User: The target is a DUF4019 domain-containing protein from Trinickia symbiotica, and the binder is a nanobody. Every structure and effect discussed here is computed, scored on a predicted interface, and none has been confirmed by experiment. Residues are numbered sequentially along each chain.

Target sequence: MRGITGISRVVGACMFAALSTIAHGAEAGASADELLGDATLLLQQIDAGQYATVWQETATFVRAKFTADGFANGLSQSRKAVGAVDHRGWASVTRLIFSHDKAIPDGLYANVDYATWLTDGRVVYEMVSFQLGSDGRWYFTGYAPRLNQGAAPQARVDQKSAQ

Starting binder sequence: QVQLVESVGGLVQPGDSLRLSCAASGPTSRFLYLAWFRQVPGKEREFVSHISRDGSTDYADSVEGRFTISRDSAKRTVYLQMNTLAPEDTAAYYCAASLGFSPIARRSEQYYSWGQGTLVTVSS

The first step is D54Y, in CDR2. Asp54 has no steady contact with the target. Is the D54Y variant a weaker or stronger partner?

Expert: Weaker, the model predicts, so the starting design remains the working design. With Tyr54 the model no longer settles on a confident placement of the binder. Asp54 had no steady contact to lose, so the contacts don't explain the drop.

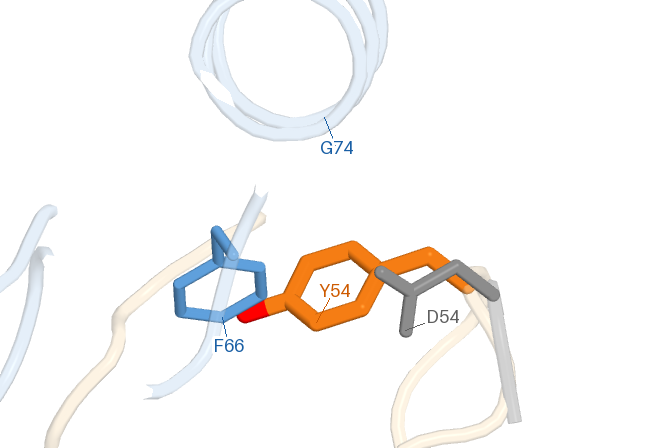
Close-up of D54Y laid onto the earlier design's pose, with the old side chain gray, the new one orange, and the target's Phe66 and Gly74 blue. Only one of the repeated predictions is pictured each time, with dashes for its possible hydrogen bonds; the text counts only contacts that most of the models share.

User: Next is S102G, in CDR3. Ser102 only grazes the target's Thr141 and Gly142. Does the mutation tighten or loosen the modelled complex?

Expert: It tightens the predicted complex, by a clear margin, and S102G is carried forward in the working design. The pose shifts, and Gly102 now lightly touches the target's Phe66 as well as Thr141 and Gly142. Glycine has no side chain, which probably lets the loop settle better in a tight spot.

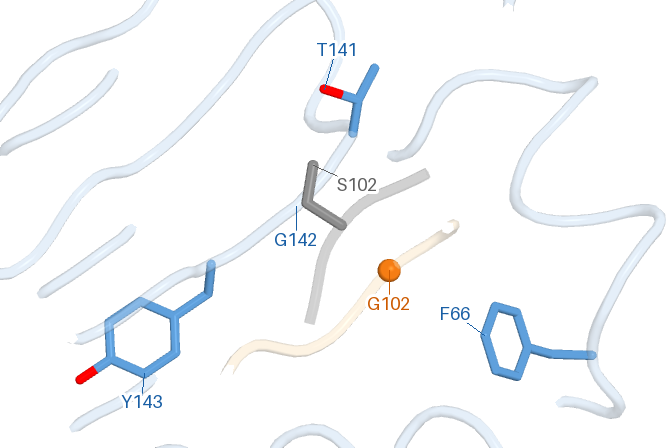
Close-up of S102G, with the target's Phe66, Thr141, Gly142 and Tyr143 drawn.

User: Now F31I, in CDR1. Phe31 packs against the target's Gln77. If it becomes isoleucine, does binding suffer?

Expert: No, predicted binding holds about steady, and the working design keeps Phe31. Ile31 has no steady contact. Elsewhere, the binder's Tyr112 gains a backbone hydrogen bond to the target's Asn148, while its Asp61 loses a salt bridge with the target's Lys102. The Phe31 contact probably contributes little.

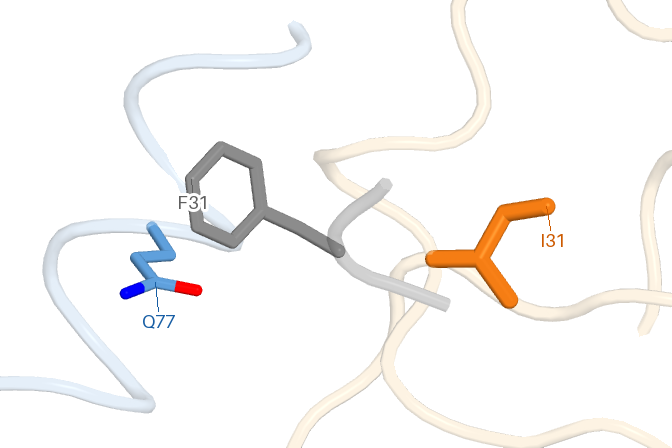
Close-up of F31I, with the target's Gln77 drawn.

User: R107Y is in CDR3, where Arg107 lies against the target's Phe98. Would it hurt how the binder sticks?

Expert: Likely no real effect, by the prediction, so Arg107 stays. Tyr107 also packs on Phe98, and the binder's Pro103 gains a contact with the target's Ile104. Either side chain seems able to cover Phe98, one with its long chain and the other with its ring.

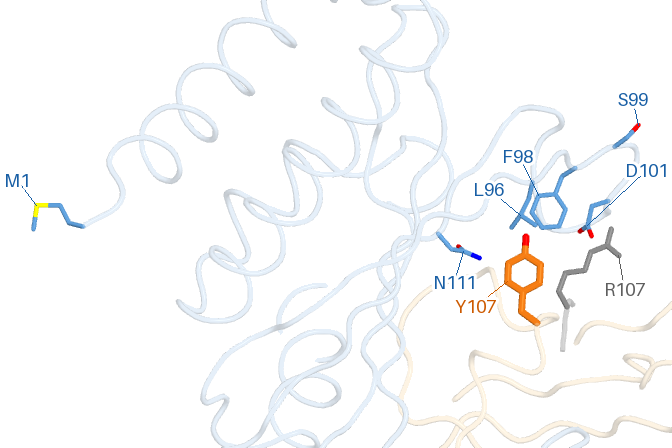
Close-up of R107Y, with the target's Met1, Leu96, Phe98, Ser99, Asp101 and Asn111 drawn.

User: Then G100P, also in CDR3. Gly100 lightly touches the target's Ser78, Tyr143, Ala144 and Pro145. Weaker or stronger?

Expert: Much weaker, it is predicted, and the working design keeps Gly100. The model finds no reliable placement for Pro100. Proline is bulkier and more rigid than glycine, so it probably doesn't suit this close-fitting part of the loop.

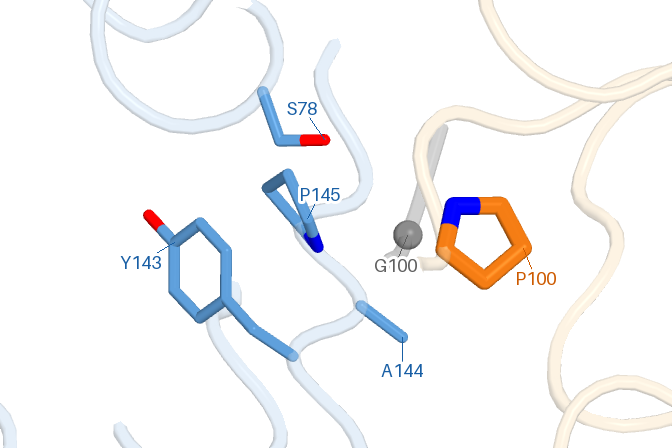
Close-up of G100P, with the target's Ser78, Tyr143, Ala144 and Pro145 drawn.

User: What about F101R, one position along CDR3? Phe101 packs on the target's Phe66, Phe71, Gly74 and Leu75, and its backbone hydrogen-bonds with the backbone of Tyr143. Does arginine tighten or loosen the complex?

Expert: It loosens the predicted complex severely, so Phe101 stays. The interface is no longer modelled with confidence. The likely reason is the loss of an aromatic ring from a largely greasy site, with arginine's charge perhaps adding to the harm.

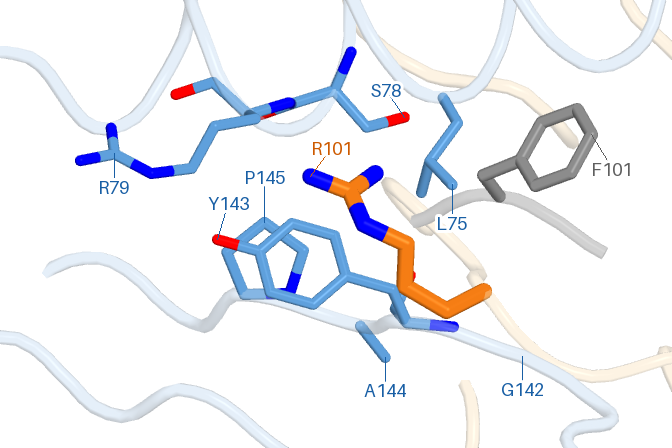
Close-up of F101R laid onto the earlier design's pose, with the target's Leu75, Ser78, Arg79, Gly142, Tyr143, Ala144 and Pro145 drawn.

User: L99P is in CDR3 too. Leu99 makes a backbone hydrogen bond to the target's Ser78. Would binding suffer?

Expert: Yes, predicted binding suffers badly, and the working design keeps Leu99. No trustworthy pose emerges with Pro99. Proline stiffens the backbone, which probably disturbs the stretch that holds Ser78.

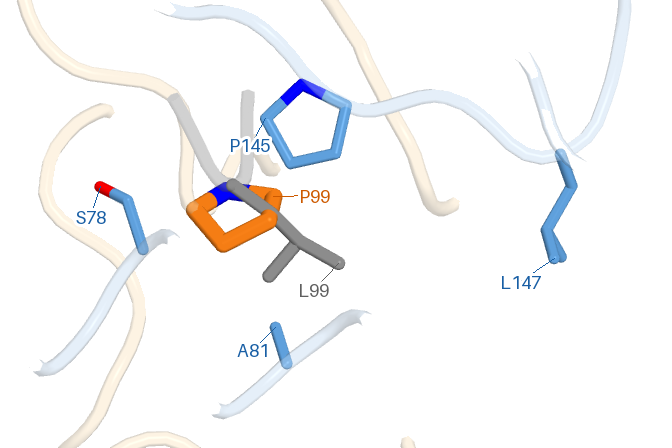
Close-up of L99P, with the target's Ser78, Ala81, Pro145 and Leu147 drawn.

User: Next, E109Y in CDR3. Glu109 has no steady contact with the target. Would tyrosine hurt?

Expert: Probably not: the prediction is about level, and Glu109 stays. The pose shifts and Tyr109 only grazes the target's Asn111. Two contacts disappear: the binder's Arg45 loses its hydrogen bond to the backbone of Pro153, and its Tyr112 no longer packs on Leu147. The new ring appears to add too little to make a difference.

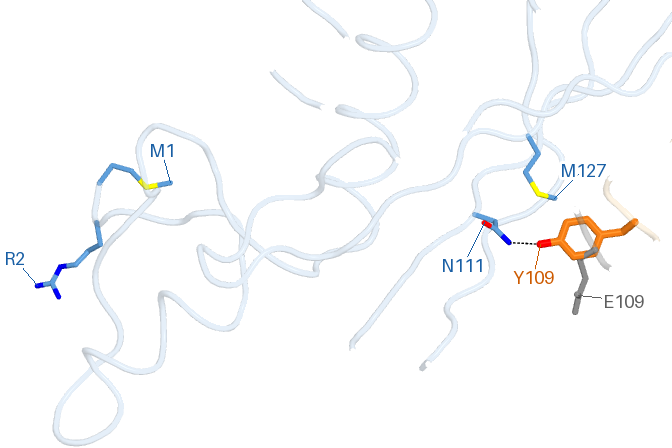
Close-up of E109Y, with the target's Met1, Arg2, Asn111 and Met127 drawn.

User: Y112F removes one hydroxyl near the end of CDR3. Tyr112 packs on the target's Arg146 and Leu147. Is the variant a weaker or stronger partner?

Expert: Apparently neither, in the prediction, so Tyr112 stays. Phe112 packs on the same two residues, and the binder's Gln39 gains a hydrogen bond to the target's Gln154. The ring seems to do the work here, with the hydroxyl adding little.

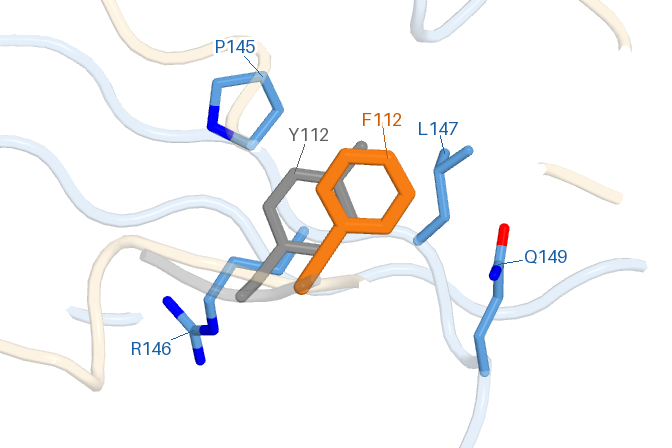
Close-up of Y112F, with the target's Pro145, Arg146, Leu147 and Gln149 drawn.

User: Back to position 107, with R107S. Arg107 still packs on the target's Phe98. Does serine tighten or loosen the complex?

Expert: Neither; the predicted strength is about the same, and Arg107 stays. The pose shifts and Ser107 has no steady contact. Together with R107Y, this suggests that the contact with Phe98 is dispensable in this design.

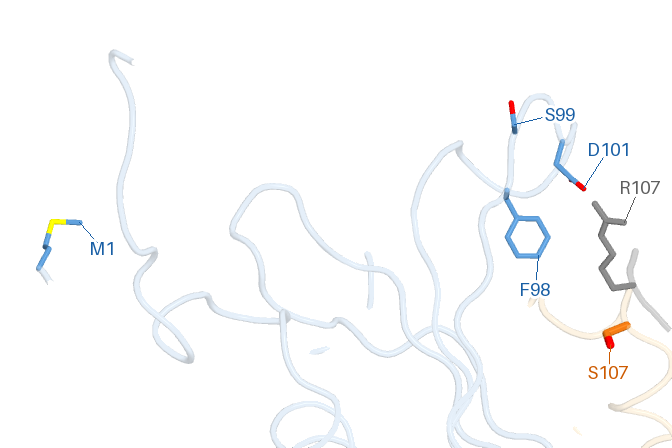
Close-up of R107S, with the target's Met1, Phe98, Ser99 and Asp101 drawn.

User: R106D reverses a charge in CDR3. Arg106 packs on the target's Lys102, although both are positive. Does binding suffer?

Expert: Yes, it is predicted to suffer, so Arg106 stays. Asp106 comes without a confident pose. A negative charge might have been expected to suit Lys102, so the contacts don't account for this result.

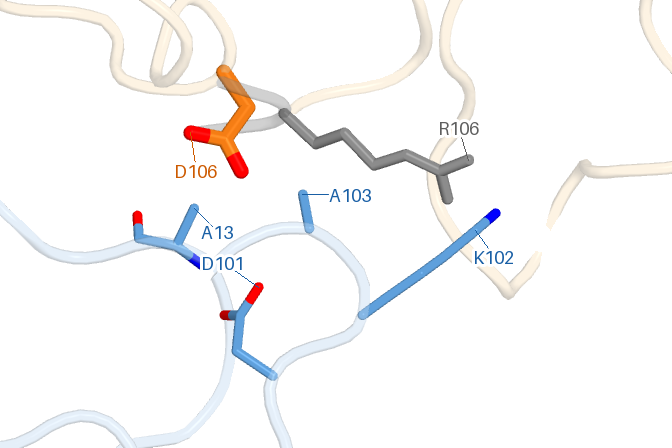
Close-up of R106D, with the target's Ala13, Asp101, Lys102 and Ala103 drawn.

User: F101L returns to position 101 with a greasy replacement. Phe101 still packs on the target's Phe66, Phe71, Gly74 and Leu75, with its backbone bonded to Tyr143's. Would leucine hurt?

Expert: Yes, it's predicted to hurt, and badly, so Phe101 stays. Again the model has no confidence in the pose. Leucine is greasy but smaller and not aromatic, so greasiness alone is probably not enough here.

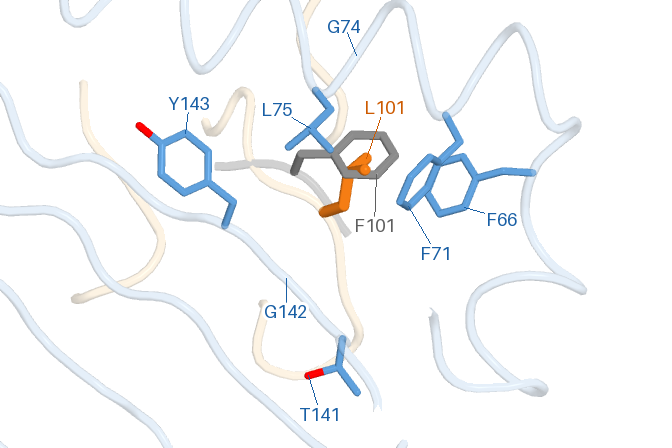
Close-up of F101L, with the target's Phe66, Phe71, Gly74, Leu75, Thr141, Gly142 and Tyr143 drawn.

User: Now I104F, in CDR3. The binder's Ile104 has no steady contact with the target. Weaker or stronger?

Expert: Much stronger, it is predicted, and I104F joins S102G in the working design. The pose shifts, and Phe104 packs on the target's Phe98, Ile104, Ser129 and Thr141. The binder's Leu32 also gains a contact with Gly74, while Tyr112 loses Leu147. A large aromatic ring probably fills this patch far better than isoleucine.

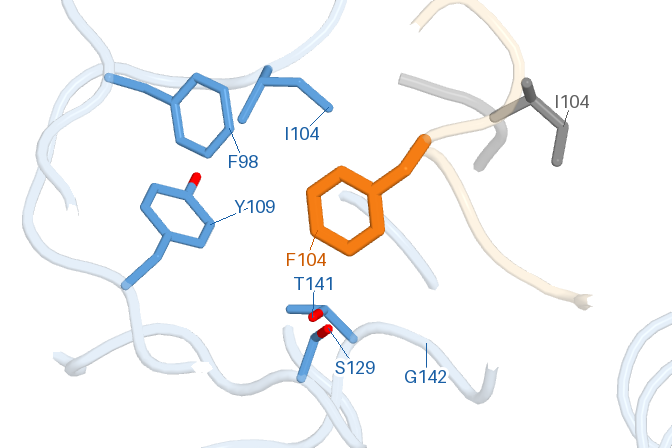
Close-up of I104F, with the target's Phe98, Ile104, Tyr109, Ser129, Thr141 and Gly142 drawn.

User: R30W is in CDR1, where Arg30 just grazes the target's Ala81. Does it tighten or loosen the complex?

Expert: It loosens the predicted complex, so Arg30 stays. Trp30 finds no steady contact. Losing so slight a touch hardly explains the drop.

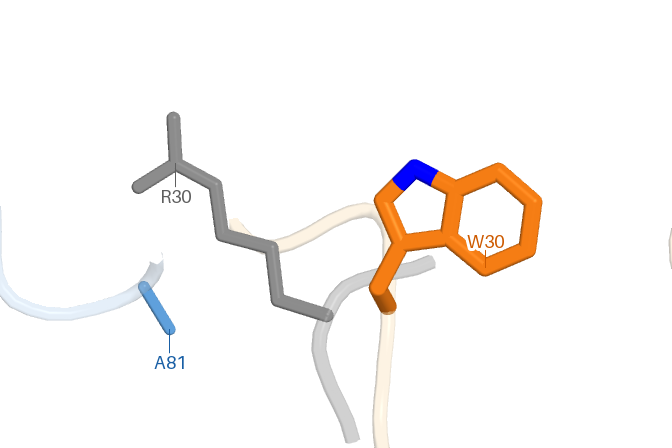
Close-up of R30W, with the target's Ala81 drawn.

User: And R30Y, starting from the same light touch on Ala81? Would binding suffer?

Expert: No, predicted binding holds roughly steady, and Arg30 stays. Tyr30 does pack on the target's Lys80 and Ala81, but that added contact brings no visible gain. This spot is probably too marginal to matter much.

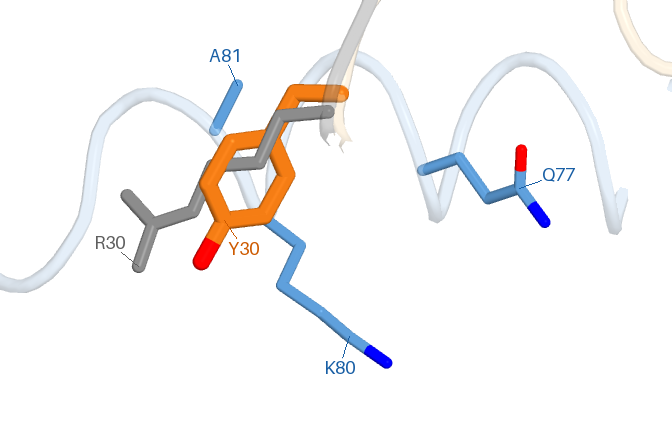
Close-up of R30Y, with the target's Gln77, Lys80 and Ala81 drawn.

User: F104L tests the new Phe104, which packs on the target's Phe98, Ile104, Ser129 and Thr141. Would leucine hurt?

Expert: Yes, it's predicted to hurt, and Phe104 stays. The pose shifts, Leu104 keeps only the target's Ile104, and the binder's Leu32 loses its contact with Ser78. Leucine is probably too small to cover the patch.

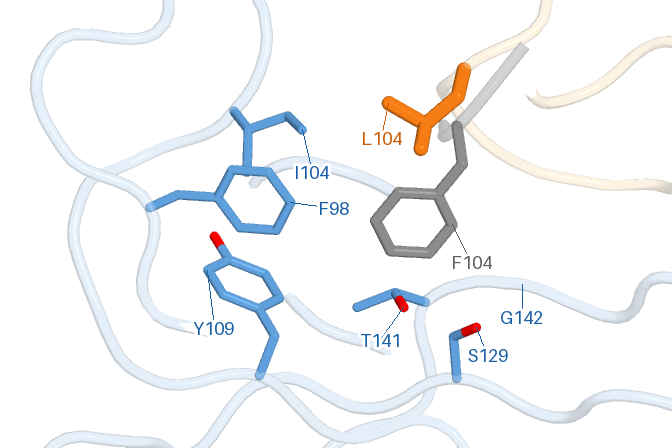
Close-up of F104L, with the target's Phe98, Ile104, Tyr109, Ser129, Thr141 and Gly142 drawn.

User: G100T revisits Gly100, which still lightly touches the target's Ser78, Tyr143, Ala144 and Pro145. Is the variant weaker or stronger?

Expert: Weaker, according to the model, so Gly100 stays. Thr100 packs on Ala144, but the binder's Phe104 loses its contact with Ser129. As with proline, the added bulk probably disturbs a close fit.

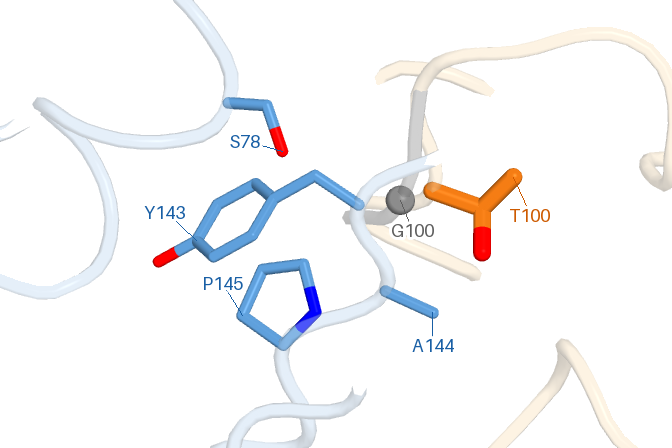
Close-up of G100T, with the target's Ser78, Tyr143, Ala144 and Pro145 drawn.

User: F104Y adds a hydroxyl to Phe104, which packs on the target's Phe98, Ile104, Ser129 and Thr141. Does it tighten or loosen the complex?

Expert: It tightens the predicted complex clearly, and Tyr104 replaces Phe104 in the working design. Tyr104 keeps all four contacts and adds a hydrogen bond to Thr141. That bond is the likely source of the gain, since the ring's packing is retained.

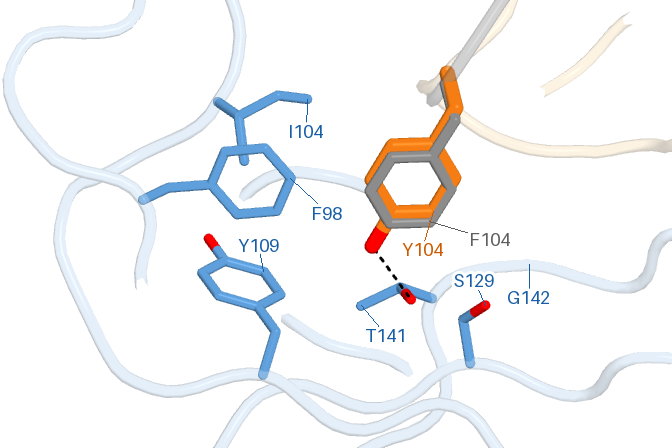
Close-up of F104Y, with the target's Phe98, Ile104, Tyr109, Ser129, Thr141 and Gly142 drawn.

User: Which design is best overall, and what does this target want from a binder?

Expert: The best is the working design as it now stands, S102G/I104Y relative to the start, and it is predicted to bind far more strongly than the starting design.

Final binder sequence: QVQLVESVGGLVQPGDSLRLSCAASGPTSRFLYLAWFRQVPGKEREFVSHISRDGSTDYADSVEGRFTISRDSAKRTVYLQMNTLAPEDTAAYYCAASLGFGPYARRSEQYYSWGQGTLVTVSS

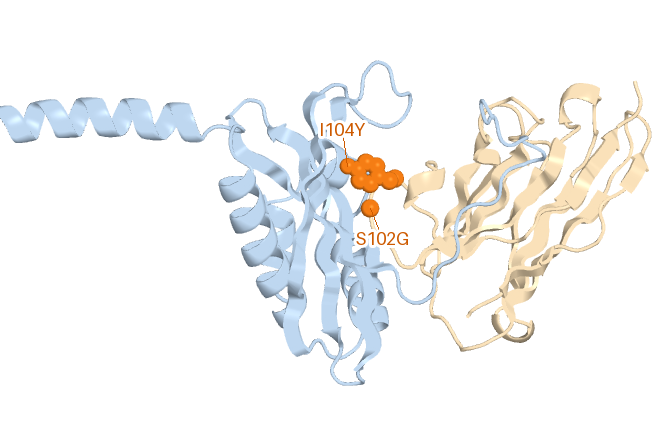
The whole final complex, with the target pale blue, the binder pale orange, and the side chains that differ from the start shown as orange spheres.

The predictions favor a CDR3 that carries most of the interface. Position 101 needs phenylalanine among the target's Phe66, Phe71, Gly74 and Leu75; both arginine and leucine fail badly there. Position 104 wants a large aromatic side chain against Phe98, Ile104, Ser129 and Thr141, and tyrosine is best because it can also hydrogen-bond to Thr141. Isoleucine and leucine are weaker choices.

Between and beside these anchors, small size matters. Glycine is favored at 100 and 102, and bulk at 100 should be avoided. Leu99 should stay, since proline there is predicted to ruin the hold on Ser78. At 112 an aromatic ring is enough, with or without its hydroxyl.

Other positions are more forgiving. Arg107, which forms a salt bridge with Asp101 in the final model, could be swapped for tyrosine or serine at little predicted cost, though only before Tyr104 was in place. Position 30 tolerates tyrosine but not tryptophan. Tyrosine at 54 and aspartate at 106 are best avoided, for reasons the contacts leave open.